# Minibinder design against a Hyphomicrobiales ASCH domain protein

The target was an ASCH domain-containing protein from Hyphomicrobiales, possibly a single domain of a longer chain.

Target sequence: MTLPRLALSVRQPWAWAIIHAGKNIENRSWNRRYKSAHGAALDFRGRVCIHASKGMTRHEYAMAIDVFRSAGVVHLAPSPDRLLRGGIIGTVEIIDVVSQSHSPWFFGPKGLLLRDPQPVEFIPCRGELGYFEWHRDDDGVADPPAKWMLPPGARPETASEAADRQWALL

Starting 84-residue minibinder: DDENANDIFEELIEKDLSDVDDDDEFIKKFKKVIKKFLKKVAKSGLKISDDDVEKMKNYIKHKFGIFELLEIVDSAVSKFKLKN

This is the structural model for those sequences.
Amino acid sequence: MTLPRLALSVRQPWAWAIIHAGKNIENRSWNRRYKSAHGAALDFRGRVCIHASKGMTRHEYAMAIDVFRSAGVVHLAPSPDRLLRGGIIGTVEIIDVVSQSHSPWFFGPKGLLLRDPQPVEFIPCRGELGYFEWHRDDDGVADPPAKWMLPPGARPETASEAADRQWALL
Amino acid sequence: DDENANDIFEELIEKDLSDVDDDDEFIKKFKKVIKKFLKKVAKSGLKISDDDVEKMKNYIKHKFGIFELLEIVDSAVSKFKLKN
């Protein structure tokens, strides 16, 4: 399968929700003047890779869980330590941009309407603003969980262990 | 086709905070981002309306869930408006 040349960076667990939980709207505050690698961002339509950015805070995860509950998918949500971050996790098609929606995923002011999510094997990759041309990070692995993401009493994962975990998820 | 405050705000958030995974570090860096934001607004001659503030707060609330950030925005923008 040939992956799209463009990617869009999304924080976890929202990136996971796009690929695995039916999140069909990605919220942005872009206006018609906002530009990215290939012109006006709000005009783009097509398939992109979803890049899971590295950051996720405790409060962000907790708030996302409340949204997942409202969307009826909270039972699917992985624990924080199981969310892959710092790379591509799937692809999705951008089909429209909306200013209003009844979707539990819409918070606005703009919503990128998404269709046909497809998971892919994790590809370490640096994130950028807007739609960007992605490049595999040859030395990269999924970011190890932060301390708050770990179960009580667990030690931080080493880079070698993160690589083994990523491989096992194939 | 004028640049607006909300676009500057979101861009700085994505640039400087996308990799932060600790709430306390996020708050600390967010204060720096707000200072950068206000400097850019002042330099550009842009105004920040009450509607702009509400849009910024909604963006923060629904993206990050950290209540203290909303107060930081209110305080910094109020101070900026009095000065400018």
């Amino acid at each position: 399968m040939t992956l799209p040349r463009l990617a869009l960076s999304v924080r976890q667990p929202w990136a996971w929700a796009i690929i695995h939980a039916g999140k069909n709207i990605e919220n942005r505050s872009w206006n018609r003047r906002y530009k990215s690698a290939h012109g006006a961002a709000l005009d783009f339509r097509g398939r992109v890779c979803i890049h899971a950015s590295k950051g996720m805070t405790r409060h962000e995860y907790a708030m996302a869980i409340d949204v997942f509950r409202s969307a009826g998918v909270v039972h699917l949500a992985p624990s924080p330590d199981r969310l892959l971050r710092g790379g591509i996790i799937g692809t999705v098609e951008i089909i429209d941009v909306v200013s209003q929606s009844h979707s539990p995923w819409f918070f606005g002011p703009k919503g990128l309407l998404l269709r046909d999510p497809q998971p892919v094997e994790f590809i370490p990759c640096r994130g950028e603003l807007g739609y960007f041309e992605w490049h595999r990070d040859d030395d990269g692995v999924a970011d190890p969980p932060a301390k708050w993401m770990l179960p009580p009493g667990a030690r931080p994962e080493t880079a070698s262990e993160a690589a083994d975990r990523q491989w096992a998820l194939l | 086709d004028d640049e607006n405050a909300n676009d500057i705000f979101e861009e700085l958030i994505e640039k400087d905070l996308s990799d932060v995974d600790d709430d306390d570090e996020f708050i600390k860096k967010f204060k720096k981002v707000i200072k950068k934001f206000l400097k850019k607004v002042a330099k550009s001659g842009l105004k920040i309306s009450d509607d702009d503030v509400e849009k910024m707060k909604n963006y923060i609330k629904h993206k990050f869930g950290i209540f203290e950030l909303l107060e930081i925005v209110d305080s910094a923008v109020s101070k900026f408006k009095l000065k400018n």

The site included the target's Arg11, the stretch from Glu26 to Tyr34, another from Ser53 to Glu60, and hydrophobic residues such as Phe107, Leu129 and Trp148. All structures and binding effects here were computed, not measured.

## Round 1: L17K

The backbone of the binder's Leu17, in helix 1, hydrogen-bonded to target Arg11. With lysine there, the predicted grip was looser. The variant could not be placed reliably. A backbone bond needs no particular side chain, so leucine may have mattered by holding this segment in shape.

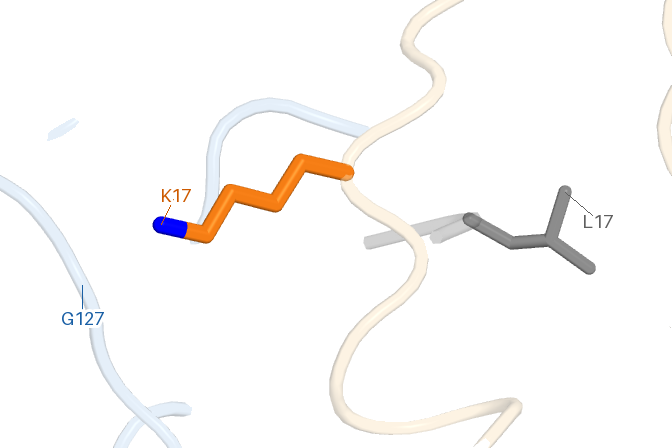
L17K laid onto the earlier pose near target Gly127, with the old side chain gray, the new one orange and the target blue. Here and below, any dashes link polar atoms that lie close in one sampled model; the description keeps to bonds found in a majority of the models.

## Round 2: V20T

Binder Val20, in the loop after helix 1, also made a backbone hydrogen bond to target Arg11. The swap left the binder less sticky in the prediction. Its pose was uncertain. Threonine is nearly valine's shape, so its added polarity was a possible cause.

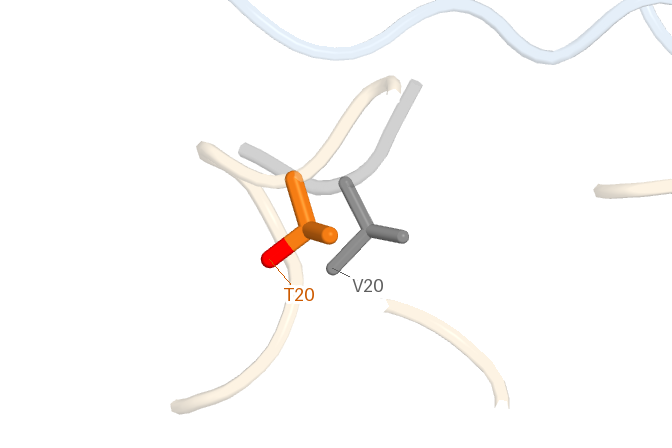
V20T, with no target residue close enough to draw.

## Round 3: E3D + K63Y

Binder Glu3 grazed target Arg33, while Lys63, in helix 3, formed a salt bridge with target Glu26 near the like-charged Arg28. Predicted affinity stayed about the same, and the pair was not kept. No dependable pose emerged, but losing an attraction and a repulsion together may have evened out.

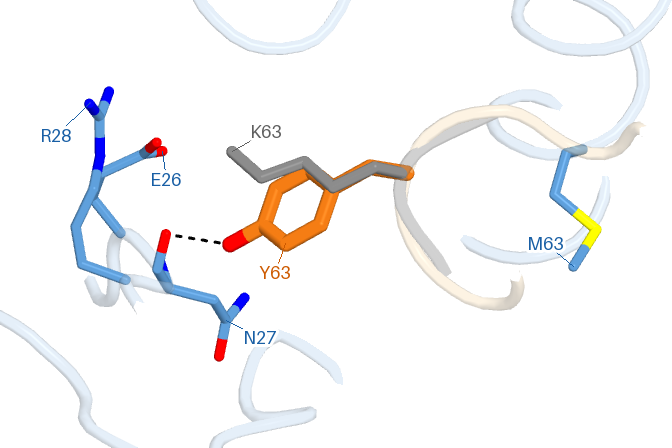
K63Y with target Glu26, Asn27, Arg28 and Met63.

## Round 4: D7F

Binder Asp7, in helix 1, hydrogen-bonded to target Asn31. The variant's modelled grip was tighter, and it became the running best. Phe7 lay against target Trp30 and Tyr34, and binder Glu10 gained contact with target Arg28. Burying a ring among aromatic side chains probably outweighed the lost hydrogen bond.

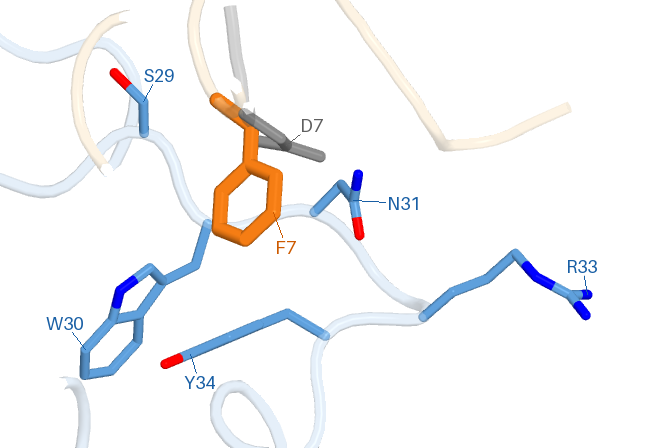
D7F with target Ser29, Trp30, Asn31, Arg33 and Tyr34.

## Round 5: H62M

Binder His62, in helix 3, rested against target Phe107. Methionine made the binder less sticky, as computed. It still reached Phe107, but the salt bridge between binder Glu14 and target Arg28 was lost. A flat ring may have fitted Phe107 better than a flexible chain.

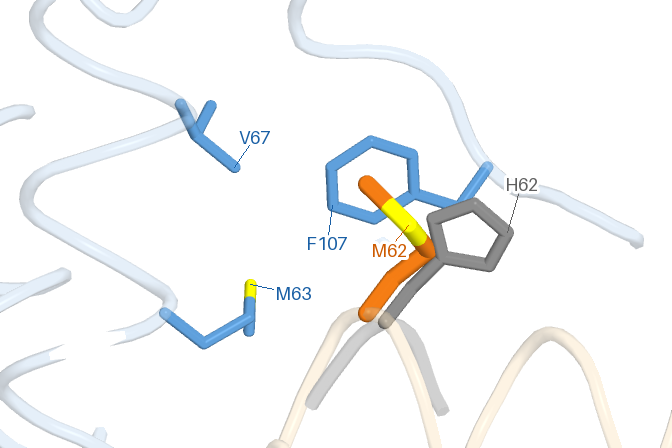
H62M with target Met63, Val67 and Phe107.

## Round 6: N6S + L17W

Binder Asn6 brushed target Ser29, and Leu17 had its backbone bond to target Arg11. Predicted affinity fell sharply. There was no trustworthy pose, and neither swap could be blamed alone, although the result fitted a preference for leucine at 17.

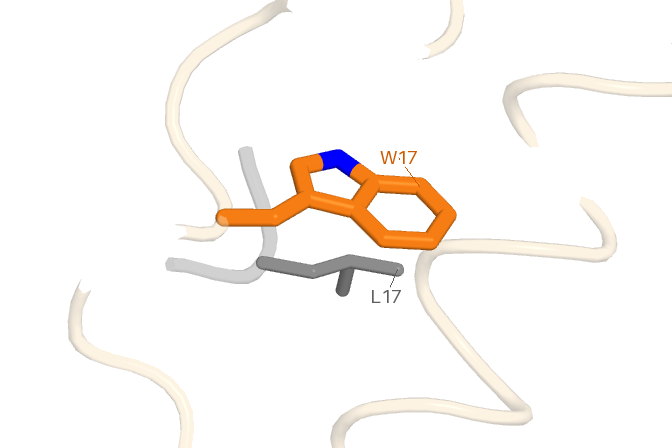
L17W, with no target residue near enough to show.

## Round 7: F26I

Binder Phe26, in helix 2, sat against target Thr57. The expected grip became far looser with isoleucine. The pose was unresolved. The smaller, branched side chain may have failed to fill the ring's space, whether against the target or within the binder.

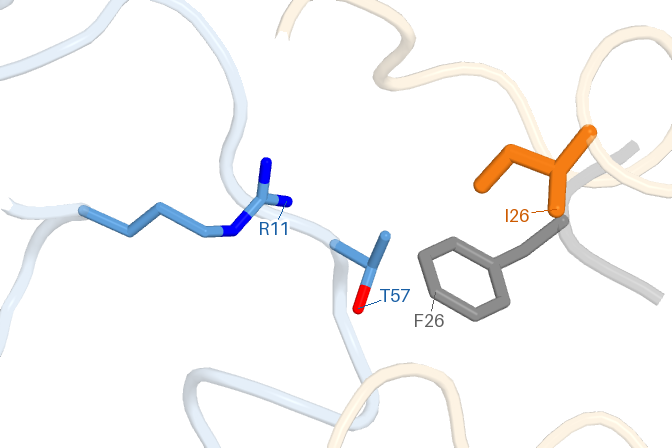
F26I with target Arg11 and Thr57.

## Round 8: K61M

Binder Lys61, in helix 3, only skimmed target Met63. The swap was predicted to make the binder less sticky. Methionine made the same marginal contact, so the interface offered no explanation.

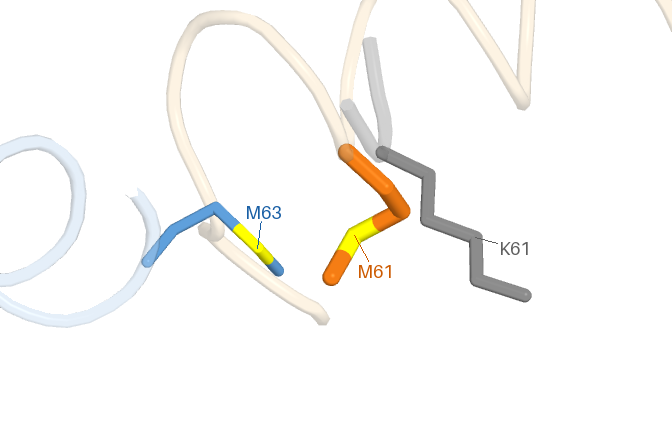
K61M beside target Met63.

## Round 9: E3L + E14L

In the running best, Glu3 grazed target Asn31 and Glu14 formed a salt bridge with target Arg28. Computed affinity was essentially unchanged, and neither swap was kept. Leu3 found no lasting contact, while Leu14 leaned on target Leu129. Hydrophobic packing may have made up for the missing charge pair.

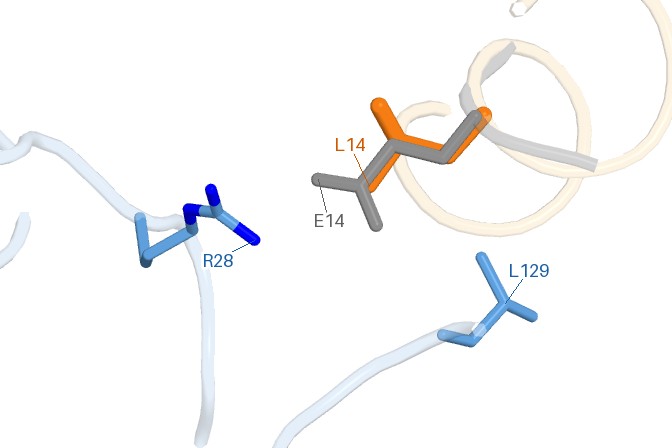
E14L with target Arg28 and Leu129.

## Round 10: H62S

This swap again replaced the binder histidine that lay against target Phe107. The predicted grip loosened. The variant had no reliable pose. Serine, like methionine, lacks a ring, which supported the idea that Phe107 preferred a flat partner.

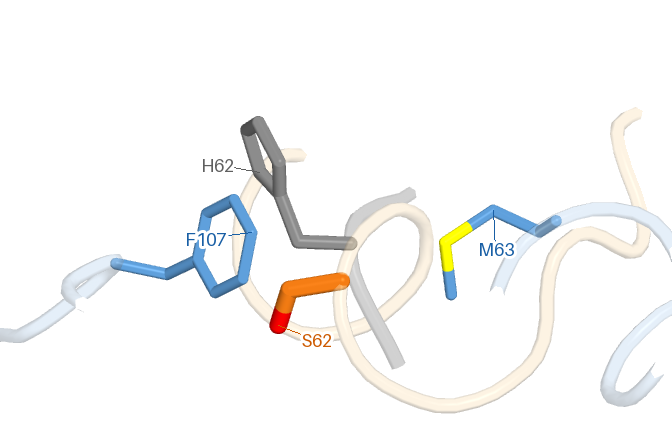
H62S with target Met63 and Phe107.

## Round 11: N4R

Binder Asn4, near the start of helix 1, lightly touched target Asn31. With arginine, the binder was modelled as less sticky. Arg4 held no steady contact. Its positive charge may have been unwelcome near target Arg33.

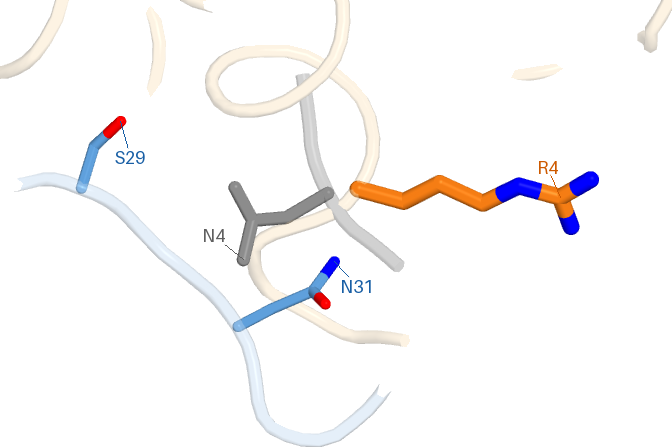
N4R with target Ser29 and Asn31.

## Round 12: D21T

Binder Asp21, in the loop before helix 2, hydrogen-bonded through its backbone to target Trp148. Predicted affinity rose greatly, and D21T joined D7F in the running best. Thr21 kept that bond and nestled against target Met149, a contact Asp21 had made in the starting design but no longer held. Binder Val20 also gained a backbone-to-backbone hydrogen bond with target Met56. A small, uncharged residue with a methyl group probably suited this hydrophobic spot and helped seat the loop.

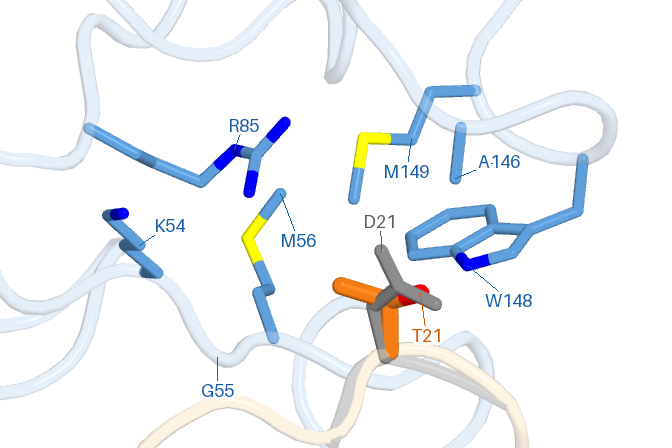
D21T with target residues including Met56, Ala146, Trp148 and Met149.

## Round 13: L17H + F26A

Binder Leu17 made its backbone bond to target Arg11, and Phe26 covered target Thr57. The computed grip was much looser. His17 kept the bond, but Ala26 scarcely reached Thr57. Binder Lys63 pressed against the like-charged Arg11, while Glu10 and Glu11 lost contacts with target Arg28, Ser29 and Leu129. Either swap could have unsettled the fit, though the loss echoed F26I.

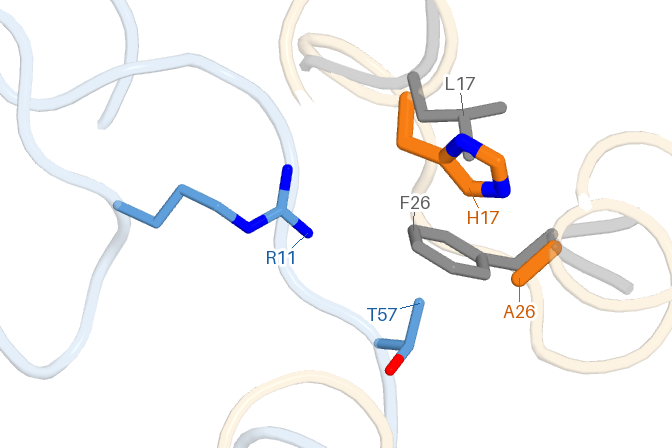
L17H + F26A with target Arg11 and Thr57.

## Round 14: I66N

Binder Ile66, in the loop after helix 3, lay against target His59. Asparagine left the binder about equally sticky in the prediction and was not kept. It also rested on His59, and binder Phe64 gained packing against target Glu60. The contact apparently did not require a hydrophobic side chain.

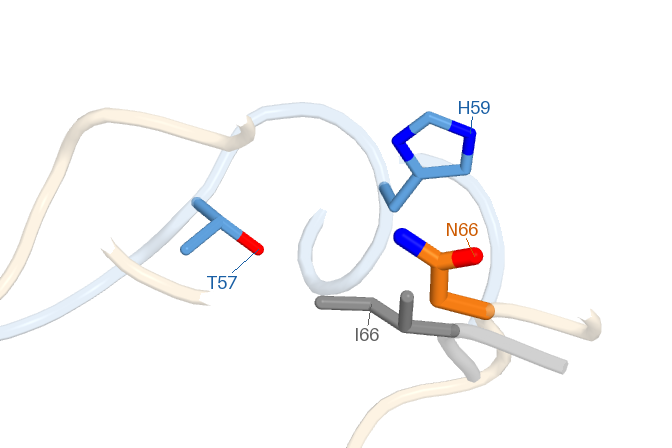
I66N with target Thr57 and His59.

## Round 15: E3D + K63D

Binder Glu3 brushed target Asn31 and Arg33, and Lys63 paired with target Glu26 near Arg28. Predicted affinity dropped steeply. The pose shifted, leaving Asp3 with only glancing contacts and Asp63 with no stable ones. Binder Asp23 lost target His59, and Asn58 lost its bond to the backbone of target Phe107, although Glu14 and Leu70 gained packing. Since E3D had been tolerated alongside K63Y, repulsion between Asp63 and Glu26 was the likelier cause, but it was not isolated.

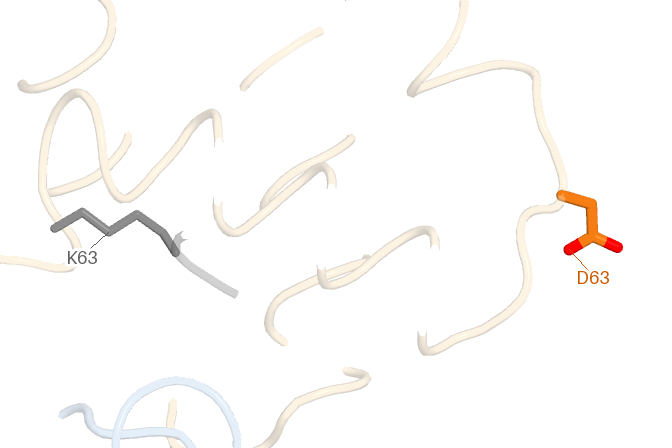
K63D with the old binder laid onto the new pose and no target residue close enough to draw.

## Round 16: N4D + N6L

Binder Asn4 grazed target Ser29 and Asn31, and Asn6 grazed Ser29. The modelled grip tightened, and both swaps entered the running best. Asp4 hydrogen-bonded to Asn31 and formed a salt bridge with target Arg33, while Leu6 settled against Ser29 and target Pro109. Opposite charges and added nonpolar packing could each have helped, and their shares were not separated.

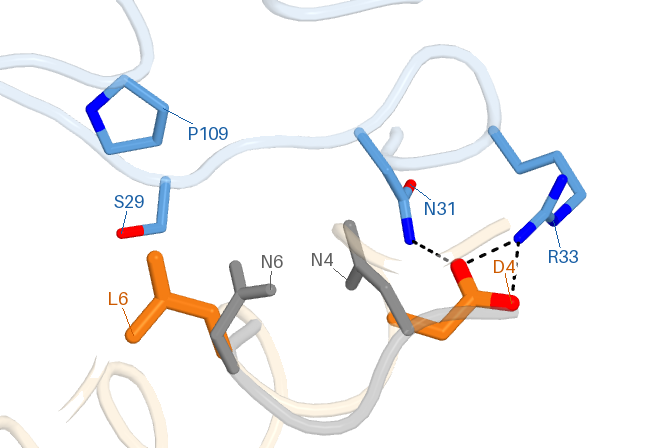
N4D + N6L with target Ser29, Asn31, Arg33 and Pro109.

## The final design

The overall best carried N4D + N6L + D7F + D21T. It had a confidently modelled interface and was predicted to bind far better than the starting design.

Final sequence: DDEDALFIFEELIEKDLSDVTDDDEFIKKFKKVIKKFLKKVAKSGLKISDDDVEKMKNYIKHKFGIFELLEIVDSAVSKFKLKN

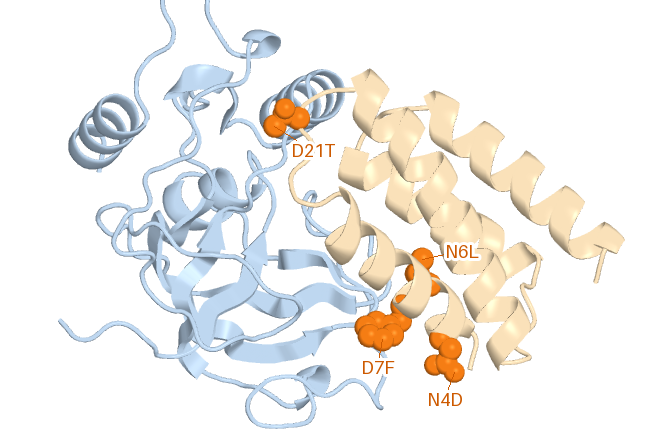
The final complex, with the target pale blue, the binder pale orange and the changed side chains as orange spheres.

## What the target wanted

Along binder helix 1, the predictions favored an aromatic residue at 7 against target Trp30 and Tyr34. They also favored, as a pair, an acid at 4 facing Arg33 and a hydrophobic residue at 6 beside Pro109. Binder Glu10, Glu11 and Glu14 completed this face against target Arg28, Ser29 and Leu129.

Binder residues 17 to 21 attached largely through backbone hydrogen bonds, yet side chains mattered. The predictions favored leucine at 17, valine at 20 and especially threonine at 21, beside target Trp148 and Met149. Farther along, they favored keeping Phe26 on target Thr57 and His62 on target Phe107. Binder Asp23 held target His59, and Phe64 lay against target Arg11, though neither was varied. Position 66 accepted a polar residue.

The changes to avoid, on these predictions, were a positive charge at 4 or 17, loss of the rings at 26 or 62, methionine at 61, and probably an acid at 63 facing target Glu26.